Biochemist: The target is a 4Fe-4S dicluster domain-containing protein from Rikenellaceae.

Target sequence: MSRKQTEFVKLVSRLCEACWECIPACPRQVIGRVIFPGHRHVVFRYADRCVGCGTCVQACRLHVFRWISQPQKPVR

Starting nanobody, numbered sequentially: QVQLVESGGGLVQAGGSLRLSCAASGSISNIYVMGWYRQAPGKERELVAAINSYGSTKYADSVKGRFTISRDNAKNTVYLQMNSLKPEDTAVYYCNFMEVRRYGGRYELYDYWGKGTPVTVSS

This is the structural model for those sequences.
Amino acid sequence: MSRKQTEFVKLVSRLCEACWECIPACPRQVIGRVIFPGHRHVVFRYADRCVGCGTCVQACRLHVFRWISQPQKPVR
Amino acid sequence: QVQLVESGGGLVQAGGSLRLSCAASGSISNIYVMGWYRQAPGKERELVAAINSYGSTKYADSVKGRFTISRDNAKNTVYLQMNSLKPEDTAVYYCNFMEVRRYGGRYELYDYWGKGTPVTVSS
Repeated sequence: MSRKQTEFVKLVSRLCEACWECIPACPRQVIGRVIFPGHRHVVFRYADRCVGCGTCVQACRLHVFRWISQPQKPVR
Repeated sequence: QVQLVESGGGLVQAGGSLRLSCAASGSISNIYVMGWYRQAPGKERELVAAINSYGSTKYADSVKGRFTISRDNAKNTVYLQMNSLKPEDTAVYYCNFMEVRRYGGRYELYDYWGKGTPVTVSS
């Protein structure tokens, strides 16, 4: 089970500045935090819960979260 | 107030098919994800299938190849085609709509759940 990827989105932990705003933004509580000396960033703690809503991608101003595949257009 | 109404459940013999439908009533506009969950007696609710606004789908491993989720955005309706049904598919099936509204620089997330539709698969 990947801590940096769900079925829909990946995260680039080195870009994380530990603001933690994305954690409450995830409606399925997929995202957790890592806090060790030298490591303060998010991870996907419950990646299997992700349903691909994309709120984490939209919420993070530092672009930590990215779609695994480039979305085309919303389904009609 | 938004209400989700499921239909299409019932009793079916193993190997049979059912088609579940779920439509939203009331004012709802930006539905990012539509999905189906199920809960059997004594078990936790589990995701069965989800479809996002880009058409990408997710299925539980136990239903892959047998169930197909689809959505009709003009009707605010989600469907679940269930083929090759097994007794272990017996559960109450709940539809779920995830609406996201934006207010200034904030997001508000609204989860809507149906009341559930029972599906019983007899051997």

All structures and binding changes here are computed predictions, unconfirmed by measurement.

What does Lys58Arg + Leu109Met do in the first round?

Structural biologist: The pair is predicted to destabilize the complex greatly, so the starting design remains the baseline. The binder's Lys58, in CDR2, lies against target Glu7 and Phe8 and hydrogen-bonds to the backbone of Asp48 and Cys50, while its Leu109, in CDR3, rests on target Pro27. The variant has no reliable placement, and either substitution could be responsible.

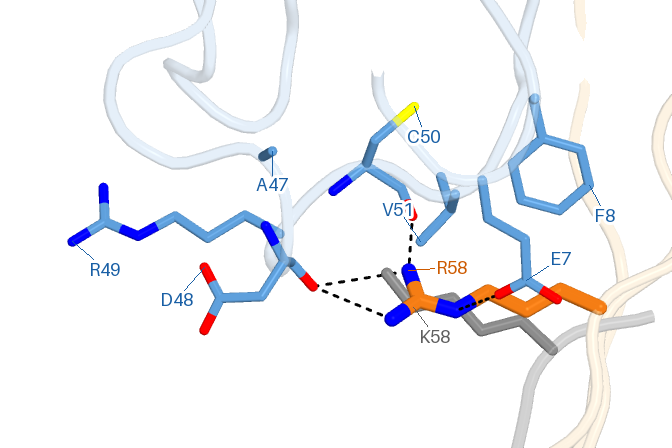
Lys58Arg near target Glu7, Phe8, Asp48 and Cys50, with the old side chain gray, the new one orange and target residues blue. Throughout, dashed lines are the polar contacts of just the one model drawn; the discussion ignores those that don't recur across predictions.

Biochemist: How does Val33Ile fare, in CDR1?

Structural biologist: It comes out far behind in the prediction. The binder's Val33 sits against target Val51 and Cys53, and with isoleucine no dependable binding arrangement emerges. Both side chains are hydrophobic and branched, so I infer that the fit is too snug for an extra carbon.

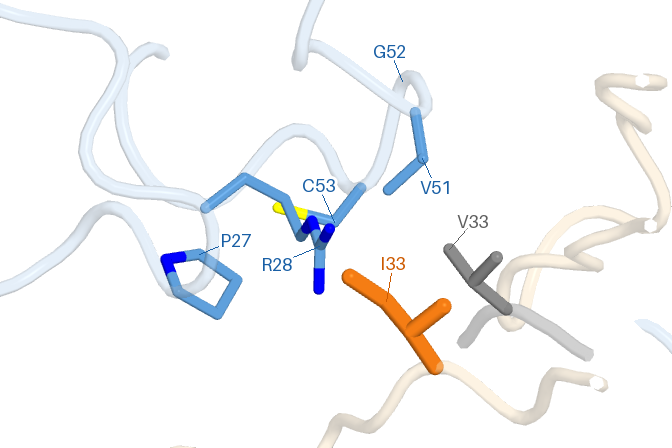
Val33Ile beside target Val51, Gly52 and Cys53.

Biochemist: And Ser53Arg, in CDR2?

Structural biologist: That is predicted to stabilize the complex, and it becomes the baseline. The backbone hydrogen bond to target Val75 persists, and arginine adds contact with target Pro74. Its long hydrocarbon stem can probably lie against the proline ring, which serine is too short to do.

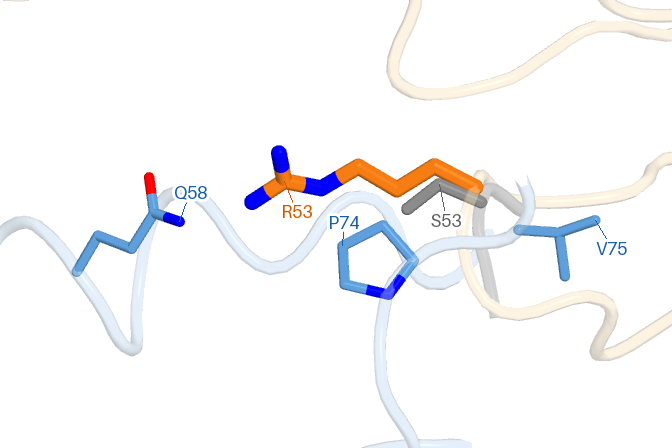
Ser53Arg with target Gln58, Pro74 and Val75.

Biochemist: What happens with Ser56Asn + Asp111Glu?

Structural biologist: They come out behind in the prediction, and the binder docks differently. Its residue 56, in CDR2, moves from target Phe8 to Trp67. In CDR3, Asp111 forms a salt bridge with target Arg28, whereas Glu111 finds no lasting partner. Keeping a charge need not keep a salt bridge, though either substitution might cause the shift.

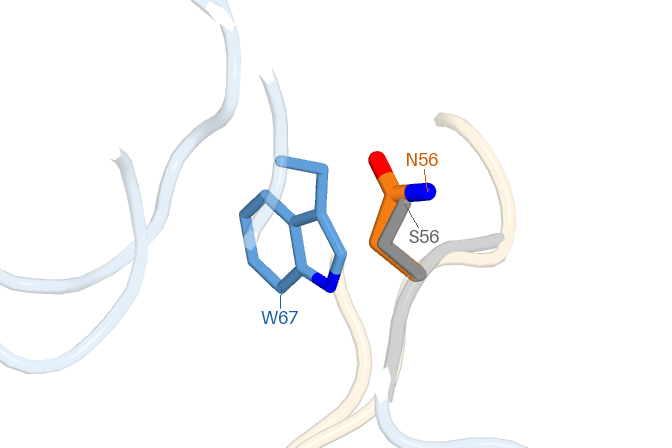
Ser56Asn near target Trp67, with the designs superimposed.

Biochemist: What about Asn52Ser, in CDR2?

Structural biologist: The prediction puts it far behind. The binder's Asn52 hydrogen-bonds to the backbone of target Gly52, and the serine variant cannot be placed with confidence. Serine can also donate a hydrogen bond, but presumably lacks the reach for this one.

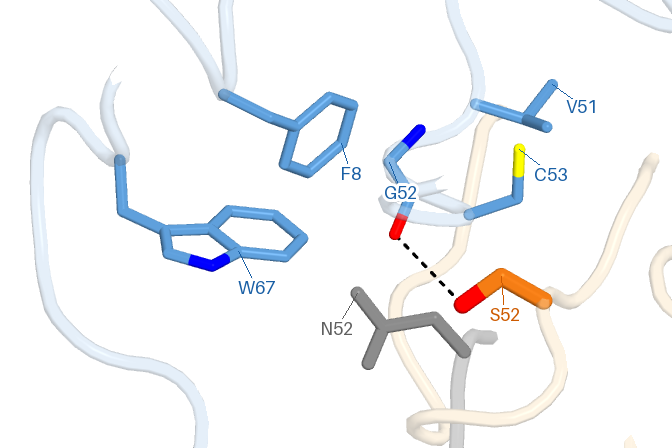
Asn52Ser near target Val51, Gly52 and Cys53.

Biochemist: Where does Tyr54Gly, in the same loop, land?

Structural biologist: Far behind in the prediction. The binder's Tyr54 spreads across target Trp67 and the stretch from Pro71 to Pro74, which glycine merely grazes. Binder Arg53 also loses target Pro74 and Val75, and framework Asn73 stops resting on target Arg76. The ring seems to hold the target's tail where neighboring residues can reach it.

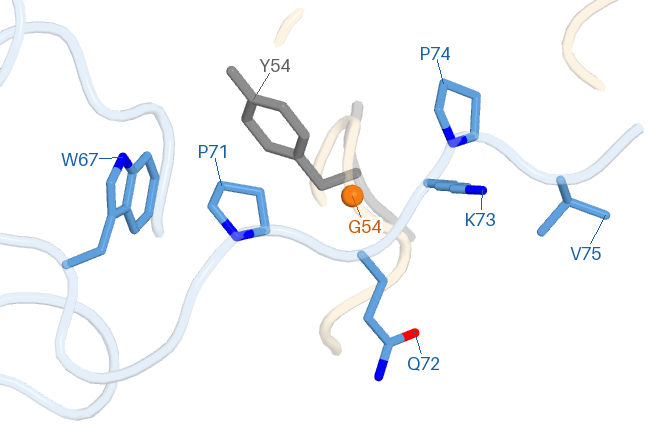
Tyr54Gly with target Trp67 and Pro71 through Val75.

Biochemist: How does CDR3 take Val100Ile + Tyr107Phe?

Structural biologist: Together they are predicted to stabilize the complex, and both enter the baseline. Ile100 keeps target Thr55 and also reaches Cys53. Phe107 gives up tyrosine's hydrogen bond to the target Gln58 backbone, but stays against Gln58 and Ala59 and adds Thr55.

Elsewhere, binder Leu47 meets target Val51 and binder Met98 meets target Arg28, while binder Tyr32 lets go of target Thr55 and Gln58. Better nonpolar coverage may outweigh the lost hydrogen bonds, but neither substitution can be credited alone.

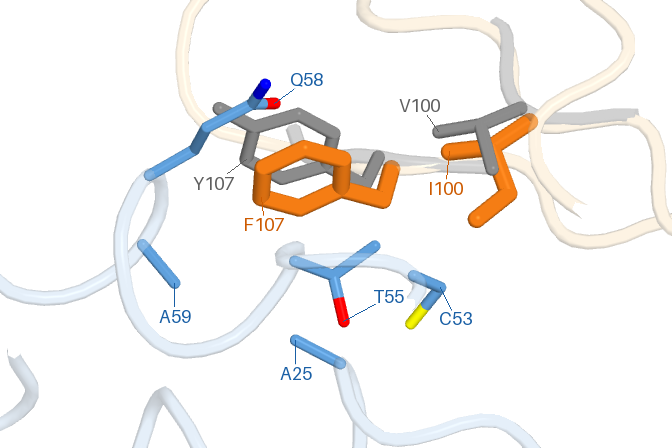
Val100Ile + Tyr107Phe around target Cys53, Thr55, Gln58 and Ala59.

Biochemist: What follows from Phe107Leu + Leu109Gln?

Structural biologist: Predicted stability is about unchanged, and the baseline stays. Leu107 retains only target Thr55. Gln109 keeps target Pro27 and exchanges contact with Ala25 for a hydrogen bond to the Pro24 backbone. Binder Tyr32 regains its bond to target Gln58, while binder Tyr54 and Ile100 lose some contact. Polar gains may offset the reduced packing.

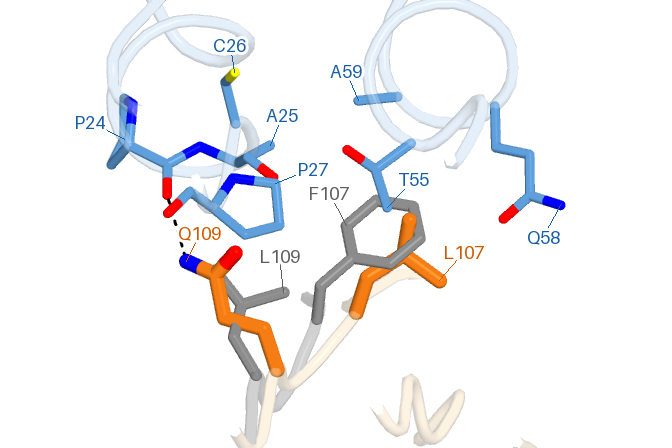
Phe107Leu + Leu109Gln near target Pro24, Pro27, Thr55 and Gln58.

Biochemist: And Tyr32Arg + Asn96Gly?

Structural biologist: This round is predicted to destabilize the complex. In CDR1, Arg32 keeps tyrosine's contact with target Cys53 and adds hydrogen bonds to that residue's backbone and to Gln58. But in CDR3, Gly96 cannot replace asparagine's hydrogen bond to target Arg28. The binder's framework Tyr37 loses Arg28 too, and its Leu47 and Ala50 leave target Val51, although its Met98 arrives there. I suspect those losses dominate, but the substitutions aren't separated.

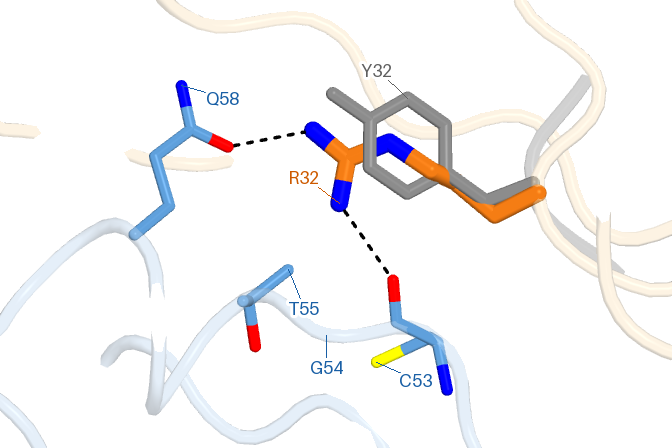
Tyr32Arg beside target Cys53, Thr55 and Gln58.

Biochemist: What does Arg53Phe do?

Structural biologist: It comes out behind in the prediction. Phenylalanine preserves both the contact with target Pro74 and the backbone bond to Val75, so the local contacts don't explain it. Farther off, binder Tyr32, Tyr54 and Asn73 lose interactions with target Cys53, Trp67 and Arg76 respectively, while binder Arg71 and Arg102 pick up target Val75 and Gln58. Perhaps the rigid ring shifts its surroundings.

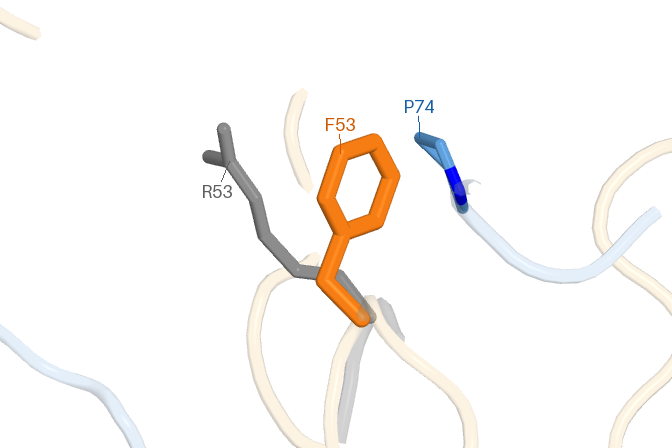
Arg53Phe next to target Pro74.

Biochemist: How does Asn96Leu fare?

Structural biologist: A large destabilization is predicted, with no trustworthy docking left. Leucine is close to asparagine in size but cannot hydrogen-bond to target Arg28. Together with the glycine variant, this suggests that the arginine needs a polar partner here.

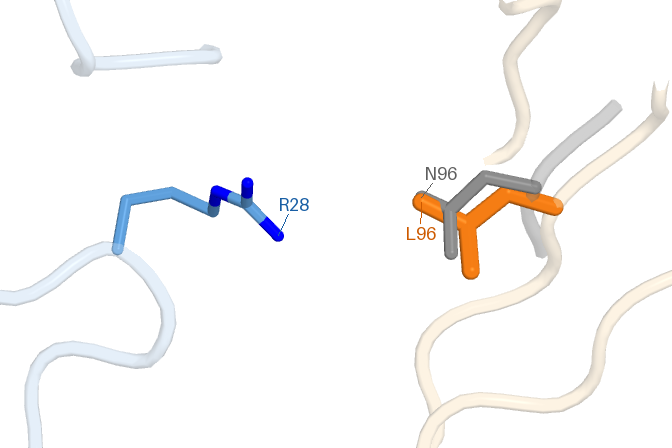
Asn96Leu next to target Arg28.

Biochemist: And Tyr32Asn?

Structural biologist: It comes out about level in the prediction, so the baseline keeps tyrosine. Asn32 still touches target Cys53 and adds a hydrogen bond to its backbone, while binder Leu47 slips off target Val51. The aromatic ring appears dispensable here, and an added hydrogen bond is no guarantee of a gain.

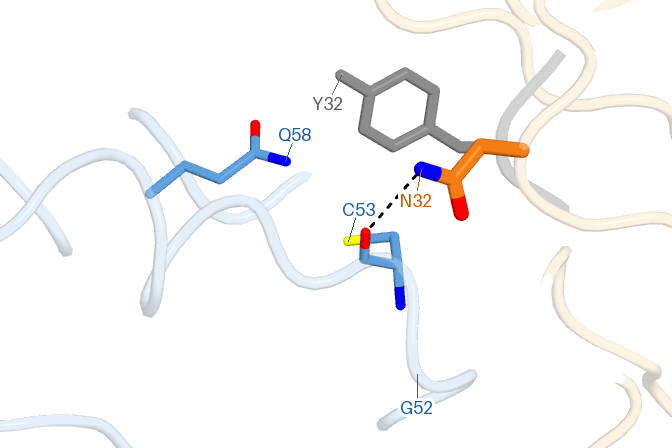
Tyr32Asn with target Gly52, Cys53 and Gln58.

Biochemist: What comes of Tyr54Glu + Lys58Tyr?

Structural biologist: The prediction has them far behind, and yields no convincing complex. The binder loses the ring that covers target Trp67 and Pro71 to Pro74, along with the lysine that bonds to the target's Asp48 and Cys50 backbone. Glutamate seems a poor match for tryptophan and prolines, but either substitution might be enough.

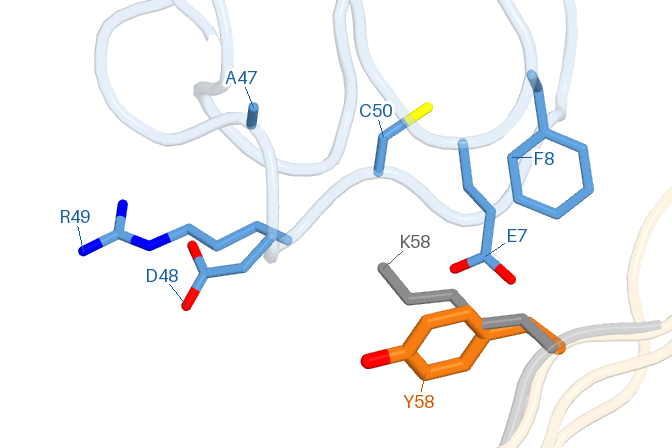
Lys58Tyr near target Glu7, Phe8, Asp48 and Cys50, with the designs superimposed.

Biochemist: What about Lys58Val alone?

Structural biologist: It is predicted to destabilize the complex severely. With no reliable structure, the cause is uncertain. Valine cannot make lysine's hydrogen bonds, but it also branches close to the backbone, and that shape may fit badly beside target Glu7 and Phe8.

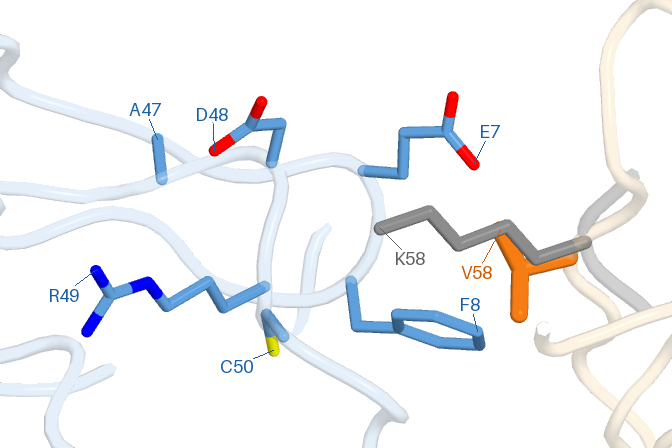
Lys58Val near target Glu7, Phe8, Asp48 and Cys50.

Biochemist: And Lys58Ala + Leu109Phe?

Structural biologist: This pair comes out ahead in the prediction and joins the baseline. Ala58 keeps target Glu7 and Phe8 without lysine's hydrogen bonds, and the binder's framework Lys64 forms a salt bridge with Glu7. Phe109 keeps target Ala25 and Pro27 and extends to Thr55, although binder Tyr32 and Met98 leave target Cys53 and binder Phe107 leaves target Ala59.

So lysine's bonds are dispensable in this setting. Alanine may fit where branched or bulkier replacements don't, or the new ring may compensate for it; the pair cannot tell us which.

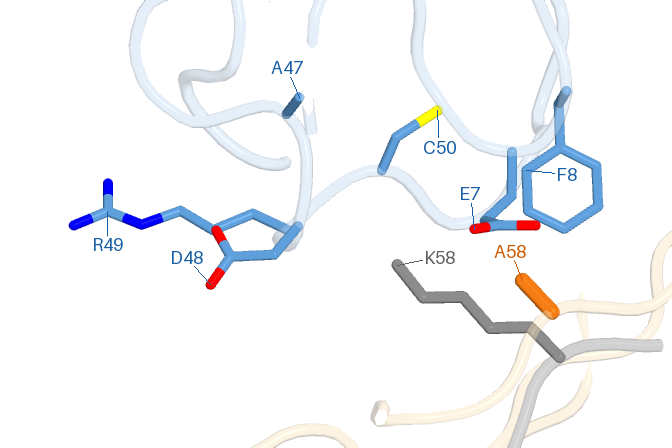
Lys58Ala near target Glu7, Phe8, Asp48 and Cys50.

Biochemist: What is the result of Val33Met + Gly55Lys?

Structural biologist: They fall far behind in the prediction. The binder adopts another orientation, with Met33 against target Leu62 instead of Val51 and Cys53. In CDR2, Gly55 only brushes target Val75, and Lys55 holds nothing consistently. Crowding at binder position 33 would agree with the isoleucine result, though losing glycine's flexibility could also matter.

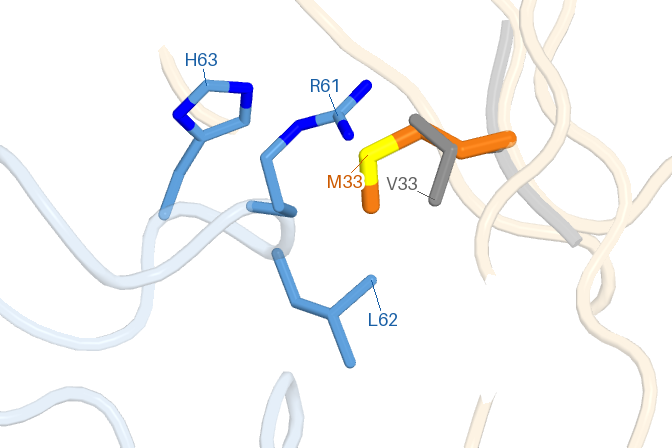
Val33Met near target Arg61, Leu62 and His63, with the designs superimposed.

Biochemist: How does Tyr54Arg compare?

Structural biologist: It is predicted to destabilize the complex. Arg54 retains target Trp67 but not Pro71 to Pro74. Binder Asn52 gains target Phe8, yet binder Arg53 loses target Pro74 and Val75, as it does with glycine at 54. A long side chain apparently cannot replace a broad ring against those prolines.

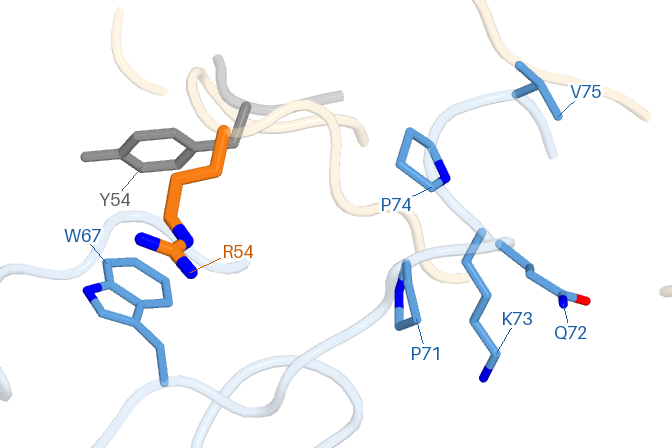
Tyr54Arg with target Trp67 and Pro71 through Val75.

Biochemist: And Val33Tyr + Ser56Asn?

Structural biologist: A large loss of stability is predicted, and the binder has no clear position. Tyrosine is probably too bulky for valine's place against target Val51 and Cys53. Asparagine replaces the serine touching target Phe8, and it also appears in an earlier unfavorable pair, so it may share the blame.

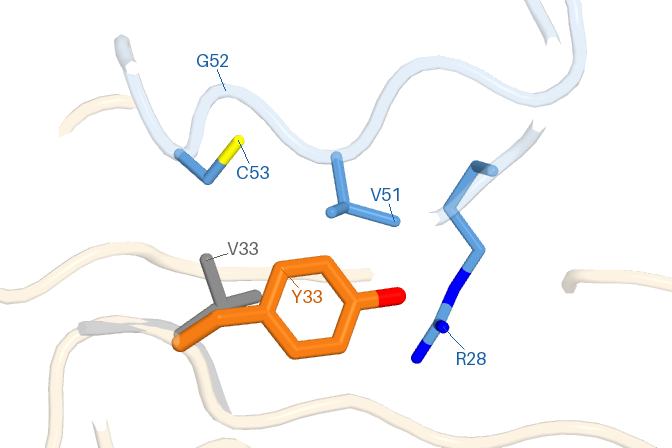
Val33Tyr near target Val51, Gly52 and Cys53, with the designs superimposed.

Biochemist: What happens with Val33Asp + Ile100Val?

Structural biologist: They come out far behind in the prediction. The binder docks differently, with Asp33 in a salt bridge to target Arg45, and Val100 keeps neither of isoleucine's target partners, Cys53 and Thr55. Valine at 100 is compatible with the original arrangement, so I mainly suspect the charge brought to the nonpolar Val51 patch.

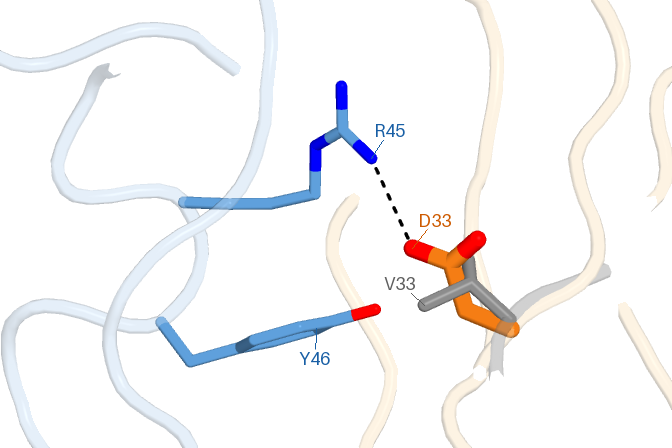
Val33Asp near target Arg45 and Tyr46, with the designs superimposed.

Biochemist: Which design is best overall?

Structural biologist: The one carrying Ser53Arg + Lys58Ala + Val100Ile + Tyr107Phe + Leu109Phe. It comes out far ahead of the start in the prediction, with a confidently modelled interface.

Final sequence: QVQLVESGGGLVQAGGSLRLSCAASGSISNIYVMGWYRQAPGKERELVAAINRYGSTAYADSVKGRFTISRDNAKNTVYLQMNSLKPEDTAVYYCNFMEIRRYGGRFEFYDYWGKGTPVTVSS

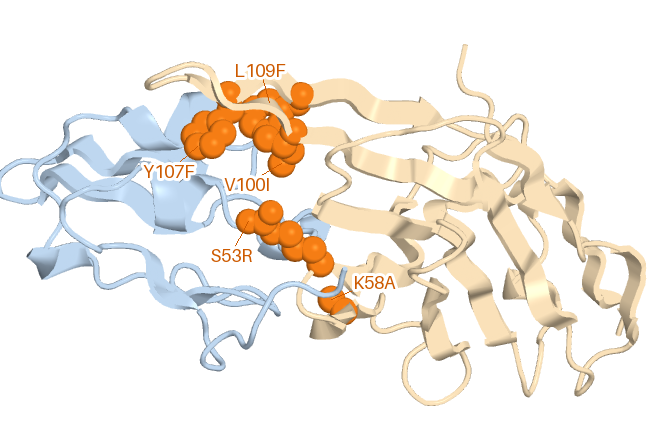
The whole final complex, with the target pale blue, the binder pale orange and side chains that differ from the start as orange spheres.

Biochemist: So what does this target want from a binder?

Structural biologist: The predictions favor a closely fitted core: small, nonpolar Val33 against target Val51 and Cys53, and Asn52 reaching the target Gly52 backbone. Target Arg28 is best met by polar partners, the binder's Tyr37, Asn96 and Asp111. Along the target's tail, they favor the ring of binder Tyr54, with Arg53 beside it.

The gains in CDR3 come with hydrophobic Ile100, Phe107 and Phe109 covering the target surface around Ala25, Pro27 and Thr55, though each arrives in a pair. Binder position 58 accepts lysine, or alanine alongside Phe109, and position 32 tolerates a smaller polar residue.

The predictions argue against enlarging or charging binder position 33, shortening 52, putting phenylalanine at 53, removing the ring at 54, placing valine at 58 or stripping the polar group from 96. Even a conservative substitution can be costly where the modelled fit is close.